# Designing a minibinder for a universal stress protein

An exposed strand edge poses a chemical problem: its backbone hydrogen-bonds readily with water, so a partner must replace those bonds while accommodating the greasy and charged side chains nearby. The target here, a nucleotide-binding universal stress UspA family protein from Bacillota, offers two such strands, flanked by helices and loops.

Target sequence: MPKFQTILVPVDGSVNSERALSYAAYLALQCSASIGVLHVVNLSSAVAAIGHVGTGGYIPDRVLDDIQEAGQSVIDEALKKIPPEVEAKGFLEIGSPKDIVVTFCAEKKYDVVIMGSRGLGTIEQLVLGSVSSYVLYHSNCPVMVVK

Starting minibinder, 94 residues: SPEVVLAMPIGEDTMLLAEPDRDEDGNVVFKVIPIKKSDMKDAIDENGDEETVITYSLDDPDLVTLSYDEFDDYFGPEDAYIVALLKATIKMLQ

The predicted pose of the binder on its target:
């Protein structure tokens, strides 16, 4: 029997994450694998955006709901692009994207993380953004980079 | 079609980069090269955003070209999902 395979795809609504998701969907069909779609709302950016509210180090419930709704929209749009034949599940987290992707993959025991690169360097180059390079450096599971 | 690279950790400081390709006869091969994580170079792009560049050479004496069967033999018994993912990658390249 083929081993059950679980693919983690971090998404942020960018073209790079959409390419990675499209590739992951194709692989999931070929391998009968499931996809976890992970969106991480950057806590530092969220705190900075509400820094004028004077929260005393915590996020008011109303603002937290708005952040979660926006983040859920990113997940919902990603899930629409996955063929219905593929088992897929969305996950919304708030925090440091770098740290959460690494720990989420390890703790949920995903078989592979599929991420986009920033595209073509010169011959024999791989150009990564800060999240994907951090995941590649720190992850104990295989990372597939889609150029 | 998209090009892909599979990065597989093989130790605390080393990863294998595997890139699927085709030989002169059209057979699937995998170009595999070990990369030290410490050799990843931080840079700034044109917009001031952080990026990381990994450079490798196809002339590197440590580069190994494996046939499909050799690659499957190395990973397949214990990491069958990696082989399945690379099979799908090859179909994408067609």
């Amino acid at each position: 029997m083929p081993k059950f395979q679980t693919i983690l795809v971090p998404v942020d609504g960018s073209v790079n994450s959409e390419r990675a998701l499209s590739y992951a969907a194709y692989l999931a069909l070929q391998c009968s694998a499931s996809i976890g779609v992970l969106h991480v709302v950057n806590l530092s950016s969220a705190v900075a955006a509400i820094g004028h509210v004077g929260t005393g180090g915590y996020i008011p419930d109303r603002v937290l709901d708005d952040i979660q709704e926006a983040g859920q929209s990113v997940i919902d749009e990603a899930l629409k692009k996955i063929p219905p034949e593929v088992e897929a599940k969305g996950f919304l987290e708030i925090g440091s994207p770098k740290d959460i992707v690494v720990t989420f993959c390890a703790e949920k025991k995903y078989d592979v993380v599929i991420m986009g690169s920033r595209g073509l360097g010169t011959i024999e180059q791989l150009v990564l953004g800060s999240v994907s390079s951090y995941v590649l450096y720190h992850s104990n599971c295989p990372v597939m980079v889609v150029k | 079609s998209p090009e892909v690279v599979l990065a597989m950790p093989i130790g605390e400081d080393t990863m294998l980069l595997a890139e699927p390709d085709r030989d002169e006869d059209g057979n699937v091969v995998f170009k595999v090269i070990p990369i030290k994580k410490s050799d990843m170079k931080d840079a700034i792009d044109e917009n001031g955003d952080e990026e990381t560049v990994i450079t490798y050479s196809l002339d590197d004496p440590d580069l190994v070209t494996l046939s499909y069967d050799e690659f499957d033999d190395y990973f397949g018994p214990e990491d069958a999902y990696i082989v399945a993912l690379l099979k799908a990658t090859i179909k994408m390249l067609q």

All structures and outcomes below are computed predictions, with no binding measured.

Initially, binder strand 1 pairs with target V143 and V145, strand 5 pairs with target L126 and L128, and helix 2 lies against target Y23, L27 and P142. Mutations always refer to the binder. Each mutant is built on and compared with the baseline, the best design so far.

## 1. V4Q+T89Y

Is V4Q+T89Y expected to increase affinity? No change is expected, so the starting design remains the baseline.

In strand 1, glutamine keeps V4's contact with target Y23 but leaves M144 and V146. In helix 2, Y89 trades threonine's hydrogen bond to target Y23 for contact with M144, perhaps compensating.

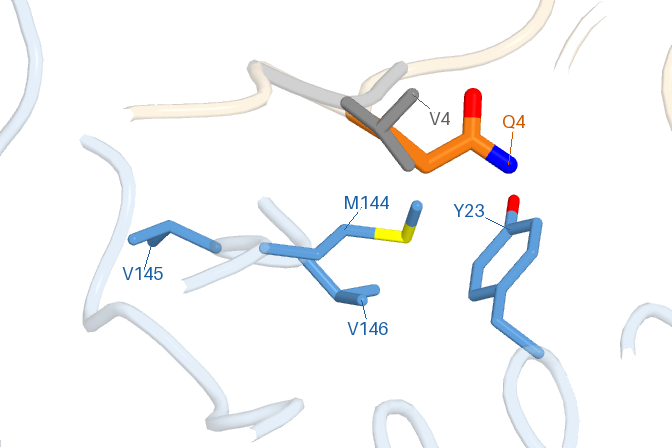
V4Q beside target Y23, M144 and V146, with the old side chain gray, the new one orange and target residues blue. Each close-up shows one of several predicted models, with close polar atoms joined by dashes; the text counts only contacts that most of the models share.

## 2. E3D+Y81T

Would you agree that E3D+Y81T makes a better binder? Yes, it is predicted to bind far better and becomes the baseline.

Loop residue D3 keeps glutamate's contacts with target K147. In helix 2, T81 still touches target D111 but gives up P142. A smaller side chain may let the helix settle, although the contacts hardly explain so large a gain and neither mutation is tested alone.

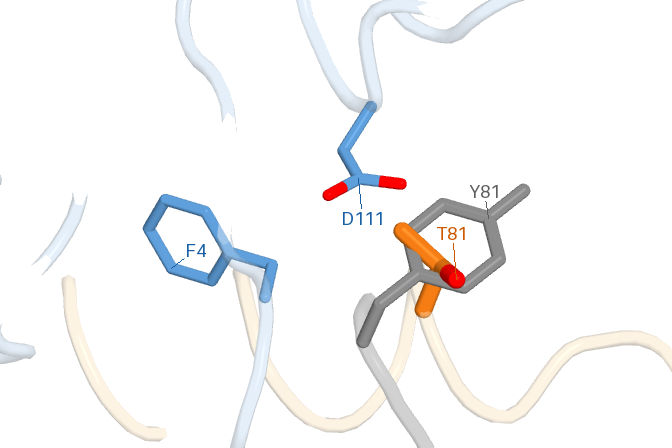
Y81T near target F4 and D111, with the old binder laid onto the new pose.

## 3. M15I+L58E+A84E

Does binding survive M15I+L58E+A84E intact? No, it is predicted to weaken, and the baseline stays.

In strand 2, I15 still meets target L136. Loop residue E58 brings a like charge near target E124, while E84 in helix 2 adds hydrogen bonds to the backbone of target K3 and F4. Binder V4 loses target M144. These mixed changes identify no single culprit.

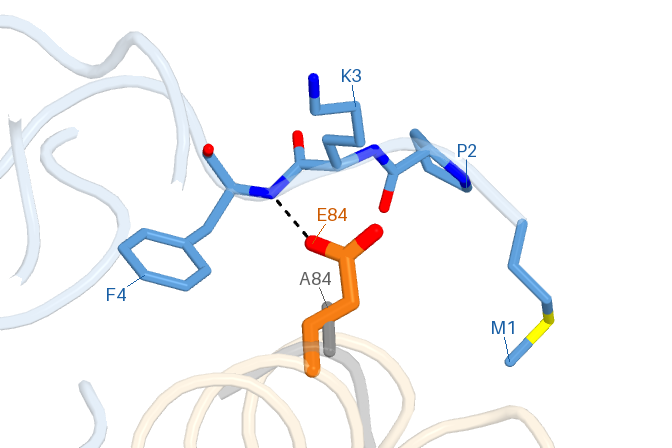
A84E beside target K3 and F4.

## 4. D59N+M92L

How does D59N+M92L affect the thermodynamic favorability of binding? It is predicted to be unaffected, so neither mutation is kept.

Loop position 59 only grazes target E124, charged or not. In helix 2, leucine covers target Y23, Y26 and L27 as methionine does, suggesting that either hydrophobic side chain suits this patch.

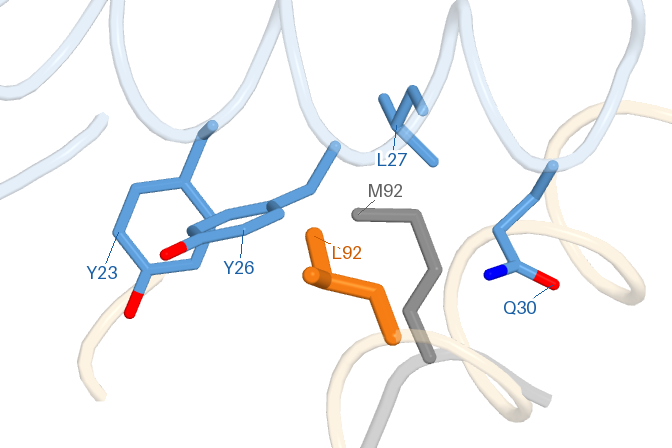
M92L against target Y23, Y26 and L27.

## 5. D3I+M92A

If we introduce D3I+M92A, should we expect improvement? No, expect a decline; the baseline stands.

I3 preserves the contacts with target K147. A92 touches target Y26 and bonds to it through the backbone, but no longer reaches Y23 or L27. Uncovering that hydrophobic surface plausibly contributes.

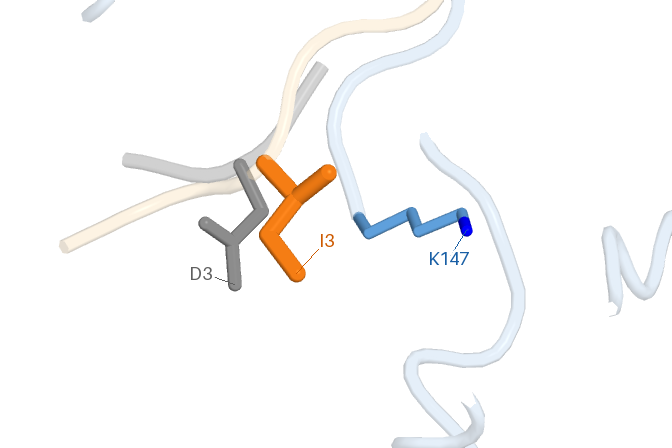
D3I beside target K147.

## 6. D3E+M15R+E51V

Is D3E+M15R+E51V expected to raise affinity? Yes, an increase is expected, and all three mutations enter the baseline.

E3 reaches target Y23 and hydrogen-bonds to it. R15 replaces methionine's packing against target L136 with packing against Y137 and hydrogen bonds to both residues' backbones. In strand 5, V51 exchanges a salt bridge to target R118 for nonpolar contact and keeps target V127. Any of these could help.

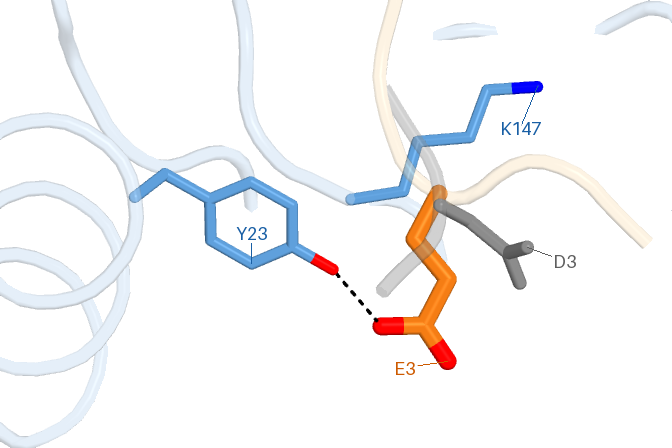
D3E with target Y23 and K147.

## 7. E3F+V51T

E3F+V51T binds better than the baseline: agree or disagree? Disagree; it is modelled to bind worse and is dropped.

F3 cannot supply glutamate's hydrogen bond to target Y23. T51 loses target R118 and places a hydroxyl near the nonpolar target V127. Either change in polarity may be costly.

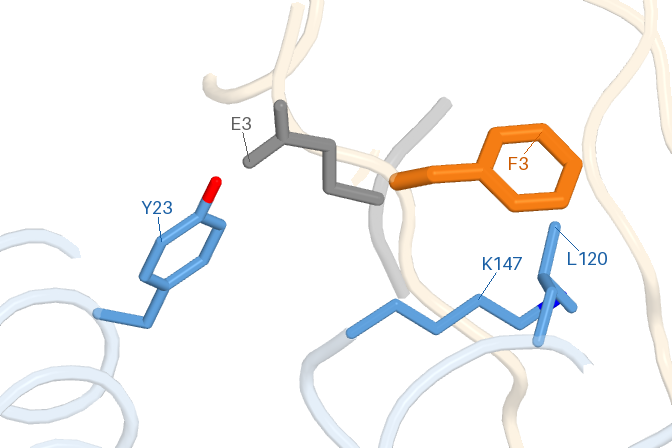
E3F among target Y23, L120 and K147.

## 8. V4I+L58E

Does binding survive V4I+L58E? Yes, it is predicted to remain intact, though without a gain the baseline stays.

I4 matches valine's contacts with target Y23, M144 and V146. E58 retains packing and a backbone hydrogen bond with target E124, so the like charge appears tolerable here.

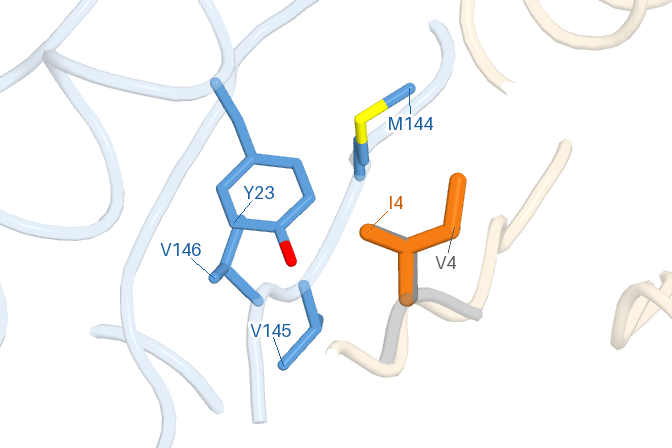
V4I against target Y23, M144 and V146.

## 9. D13W+T52R+Y56A

What does D13W+T52R+Y56A do to the favorability of binding? It goes down in the prediction, and the mutant is set aside.

Loop residue W13 loses aspartate's backbone bond to target Y137. In strand 5, R52 loses threonine's hydrogen bond to target S133. Loop residue A56 keeps its backbone pairing but sheds tyrosine's side-chain contacts with target E124, Q125 and K147. The cost cannot be assigned to one loss.

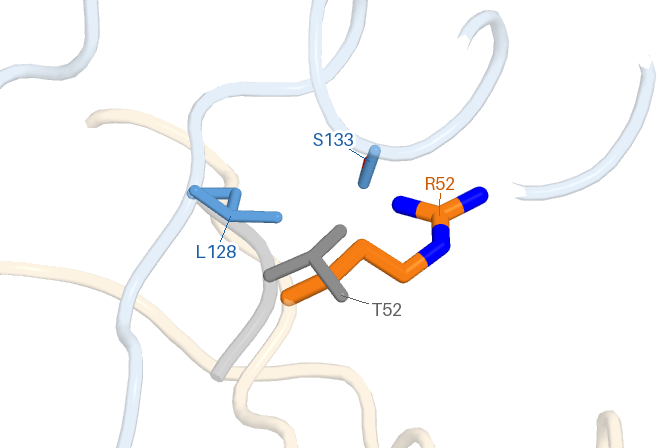
T52R near target L128 and S133.

## 10. Y56Q+M92V

Should we expect Y56Q+M92V to improve the binder? No, expect no meaningful change; the baseline holds.

Q56 retains only backbone pairing with target E124, suggesting that the tyrosine ring is dispensable. V92, unlike alanine, still covers target Y23, Y26 and L27, while swapping target M144 for Q30.

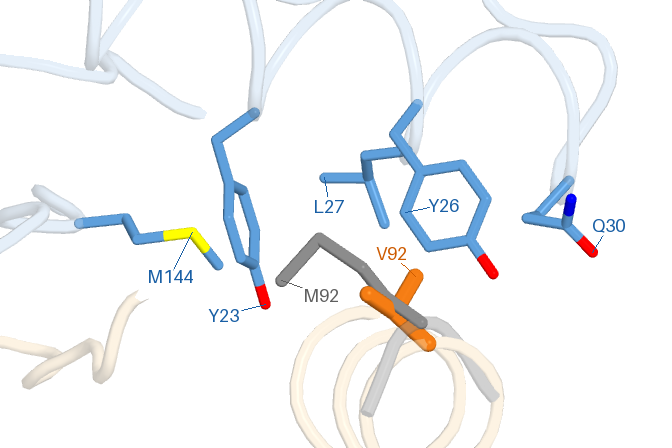
M92V among target Y23, Y26, L27, Q30 and M144.

## 11. V53F+T81H

Is V53F+T81H expected to increase affinity? No; a large decrease is expected, and both mutations are discarded.

In strand 5, F53 touches target Q125 and V127, as valine does. H81 only brushes target P2 and D111, whereas threonine rests against D111. Either ring may fit poorly. Trouble at binder position 81 would be consistent with the gain when tyrosine leaves it.

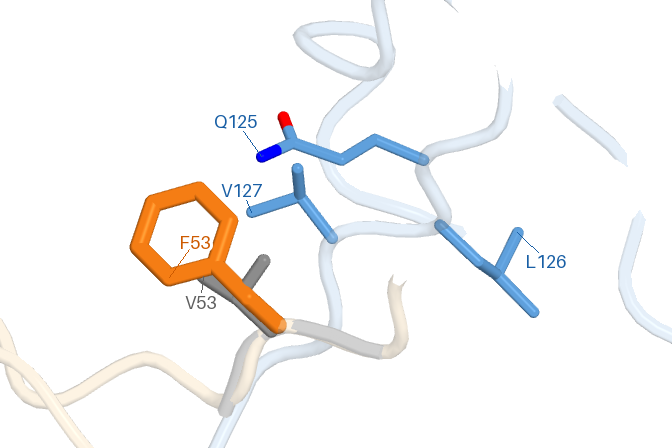
V53F beside target Q125, L126 and V127.

## 12. A7M+T52H

Would you agree that A7M+T52H beats the baseline? No, predicted binding is about equal, so nothing is carried forward.

In strand 1, M7 keeps alanine's contacts with target L136 and V143. H52 preserves backbone pairing with target L128 and lies against S130 and S133. Threonine's hydrogen bond to target S133 therefore seems replaceable.

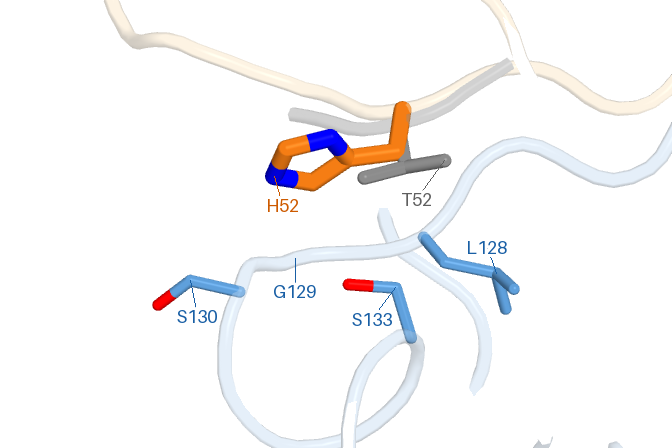
T52H near target L128, S130 and S133.

## 13. E19V+V51E

Does binding come through E19V+V51E intact? No, modelled binding weakens, leaving the baseline unchanged.

In strand 2, V19 loses a marginal contact with target K147. E51 restores the salt bridge to target R118, while binder E3 and V4 each lose an interaction with target Y23. The salt bridge may not repay the cost of stripping water from its charges.

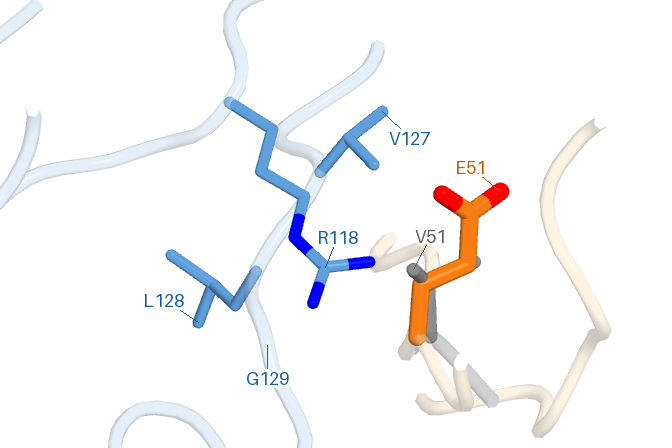
V51E beside target R118 and V127.

## 14. V5A+I82F

How is the favorability of binding affected by V5A+I82F? It is predicted to rise, making this mutant the baseline.

In strand 1, A5 retains valine's contacts with target L126 and V145. In helix 2, F82 rests on target P142, which isoleucine scarcely reaches. Binder M8 and T81 also gain that proline, although P9 loses it. Fuller coverage there may help, as may the smaller residue at position 5.

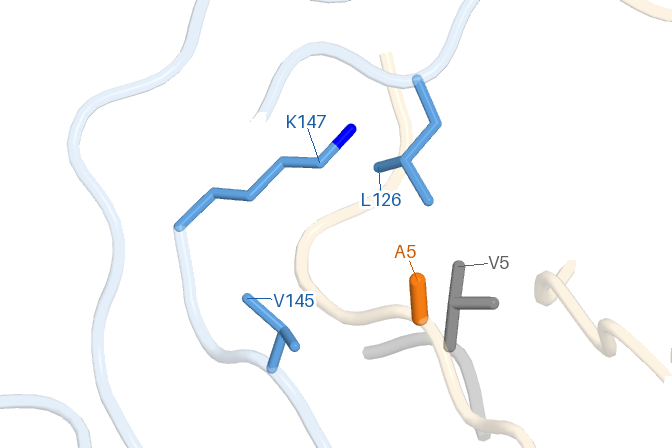
V5A among target L126, V145 and K147.

## 15. E3N+P9N+T55S

If we introduce E3N+P9N+T55S, should the binder improve? No, expect no meaningful change, and the baseline stays.

N3 keeps the backbone bond to target K147. N9 in strand 1 hydrogen-bonds to target N140, and S55 in strand 5 to target Q125. These bonds may merely replace bonds to water.

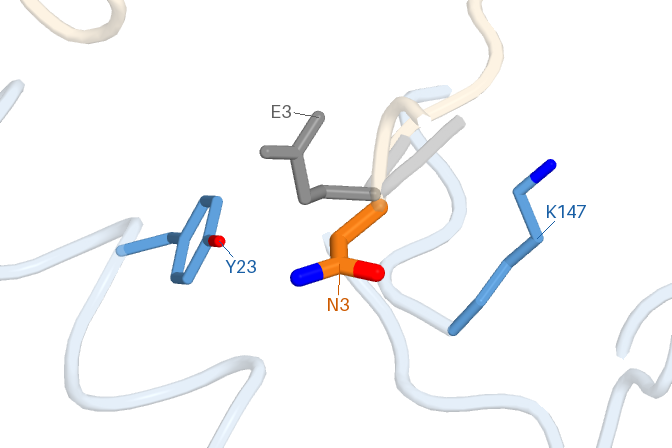
E3N near target Y23 and K147.

## What the predictions favor

The best design is mutant 14, predicted to bind far better than the start, with a confidently modelled interface. It carries V5A+M15R+E51V+Y81T+I82F, position 3 having returned to glutamate.

Final sequence: SPEVALAMPIGEDTRLLAEPDRDEDGNVVFKVIPIKKSDMKDAIDENGDEVTVITYSLDDPDLVTLSYDEFDDYFGPEDATFVALLKATIKMLQ

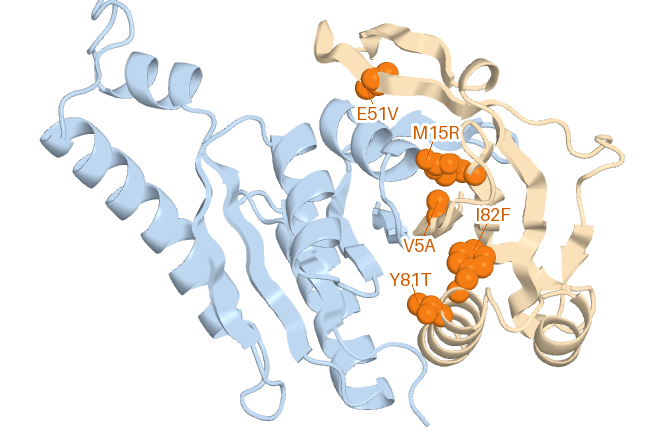
The final complex, with the target pale blue, the binder pale orange and side chains that differ from the start as orange spheres.

The predictions favor a binder that pairs with both target strands and their adjoining loops, through the backbones of positions 3, 5 and 7 and of 52, 54 and 56. Side-chain preferences are inferences, because the mutations come in groups.

Binder position 92 suits methionine, leucine or valine, large enough to cover target Y23, Y26 and L27. Around target P142, a compact T81 beside an aromatic F82 is favored. So are a small A5, a nonpolar V51 against target V127, and R15 donating a hydrogen bond to the backbone of target Y137.

The predictions disfavor mutants with rings at binder positions 53 or 81, hydrophobic residues at 3, polar residues at 51 or alanine at 92. An extra hydrogen bond or salt bridge does not reliably raise predicted affinity.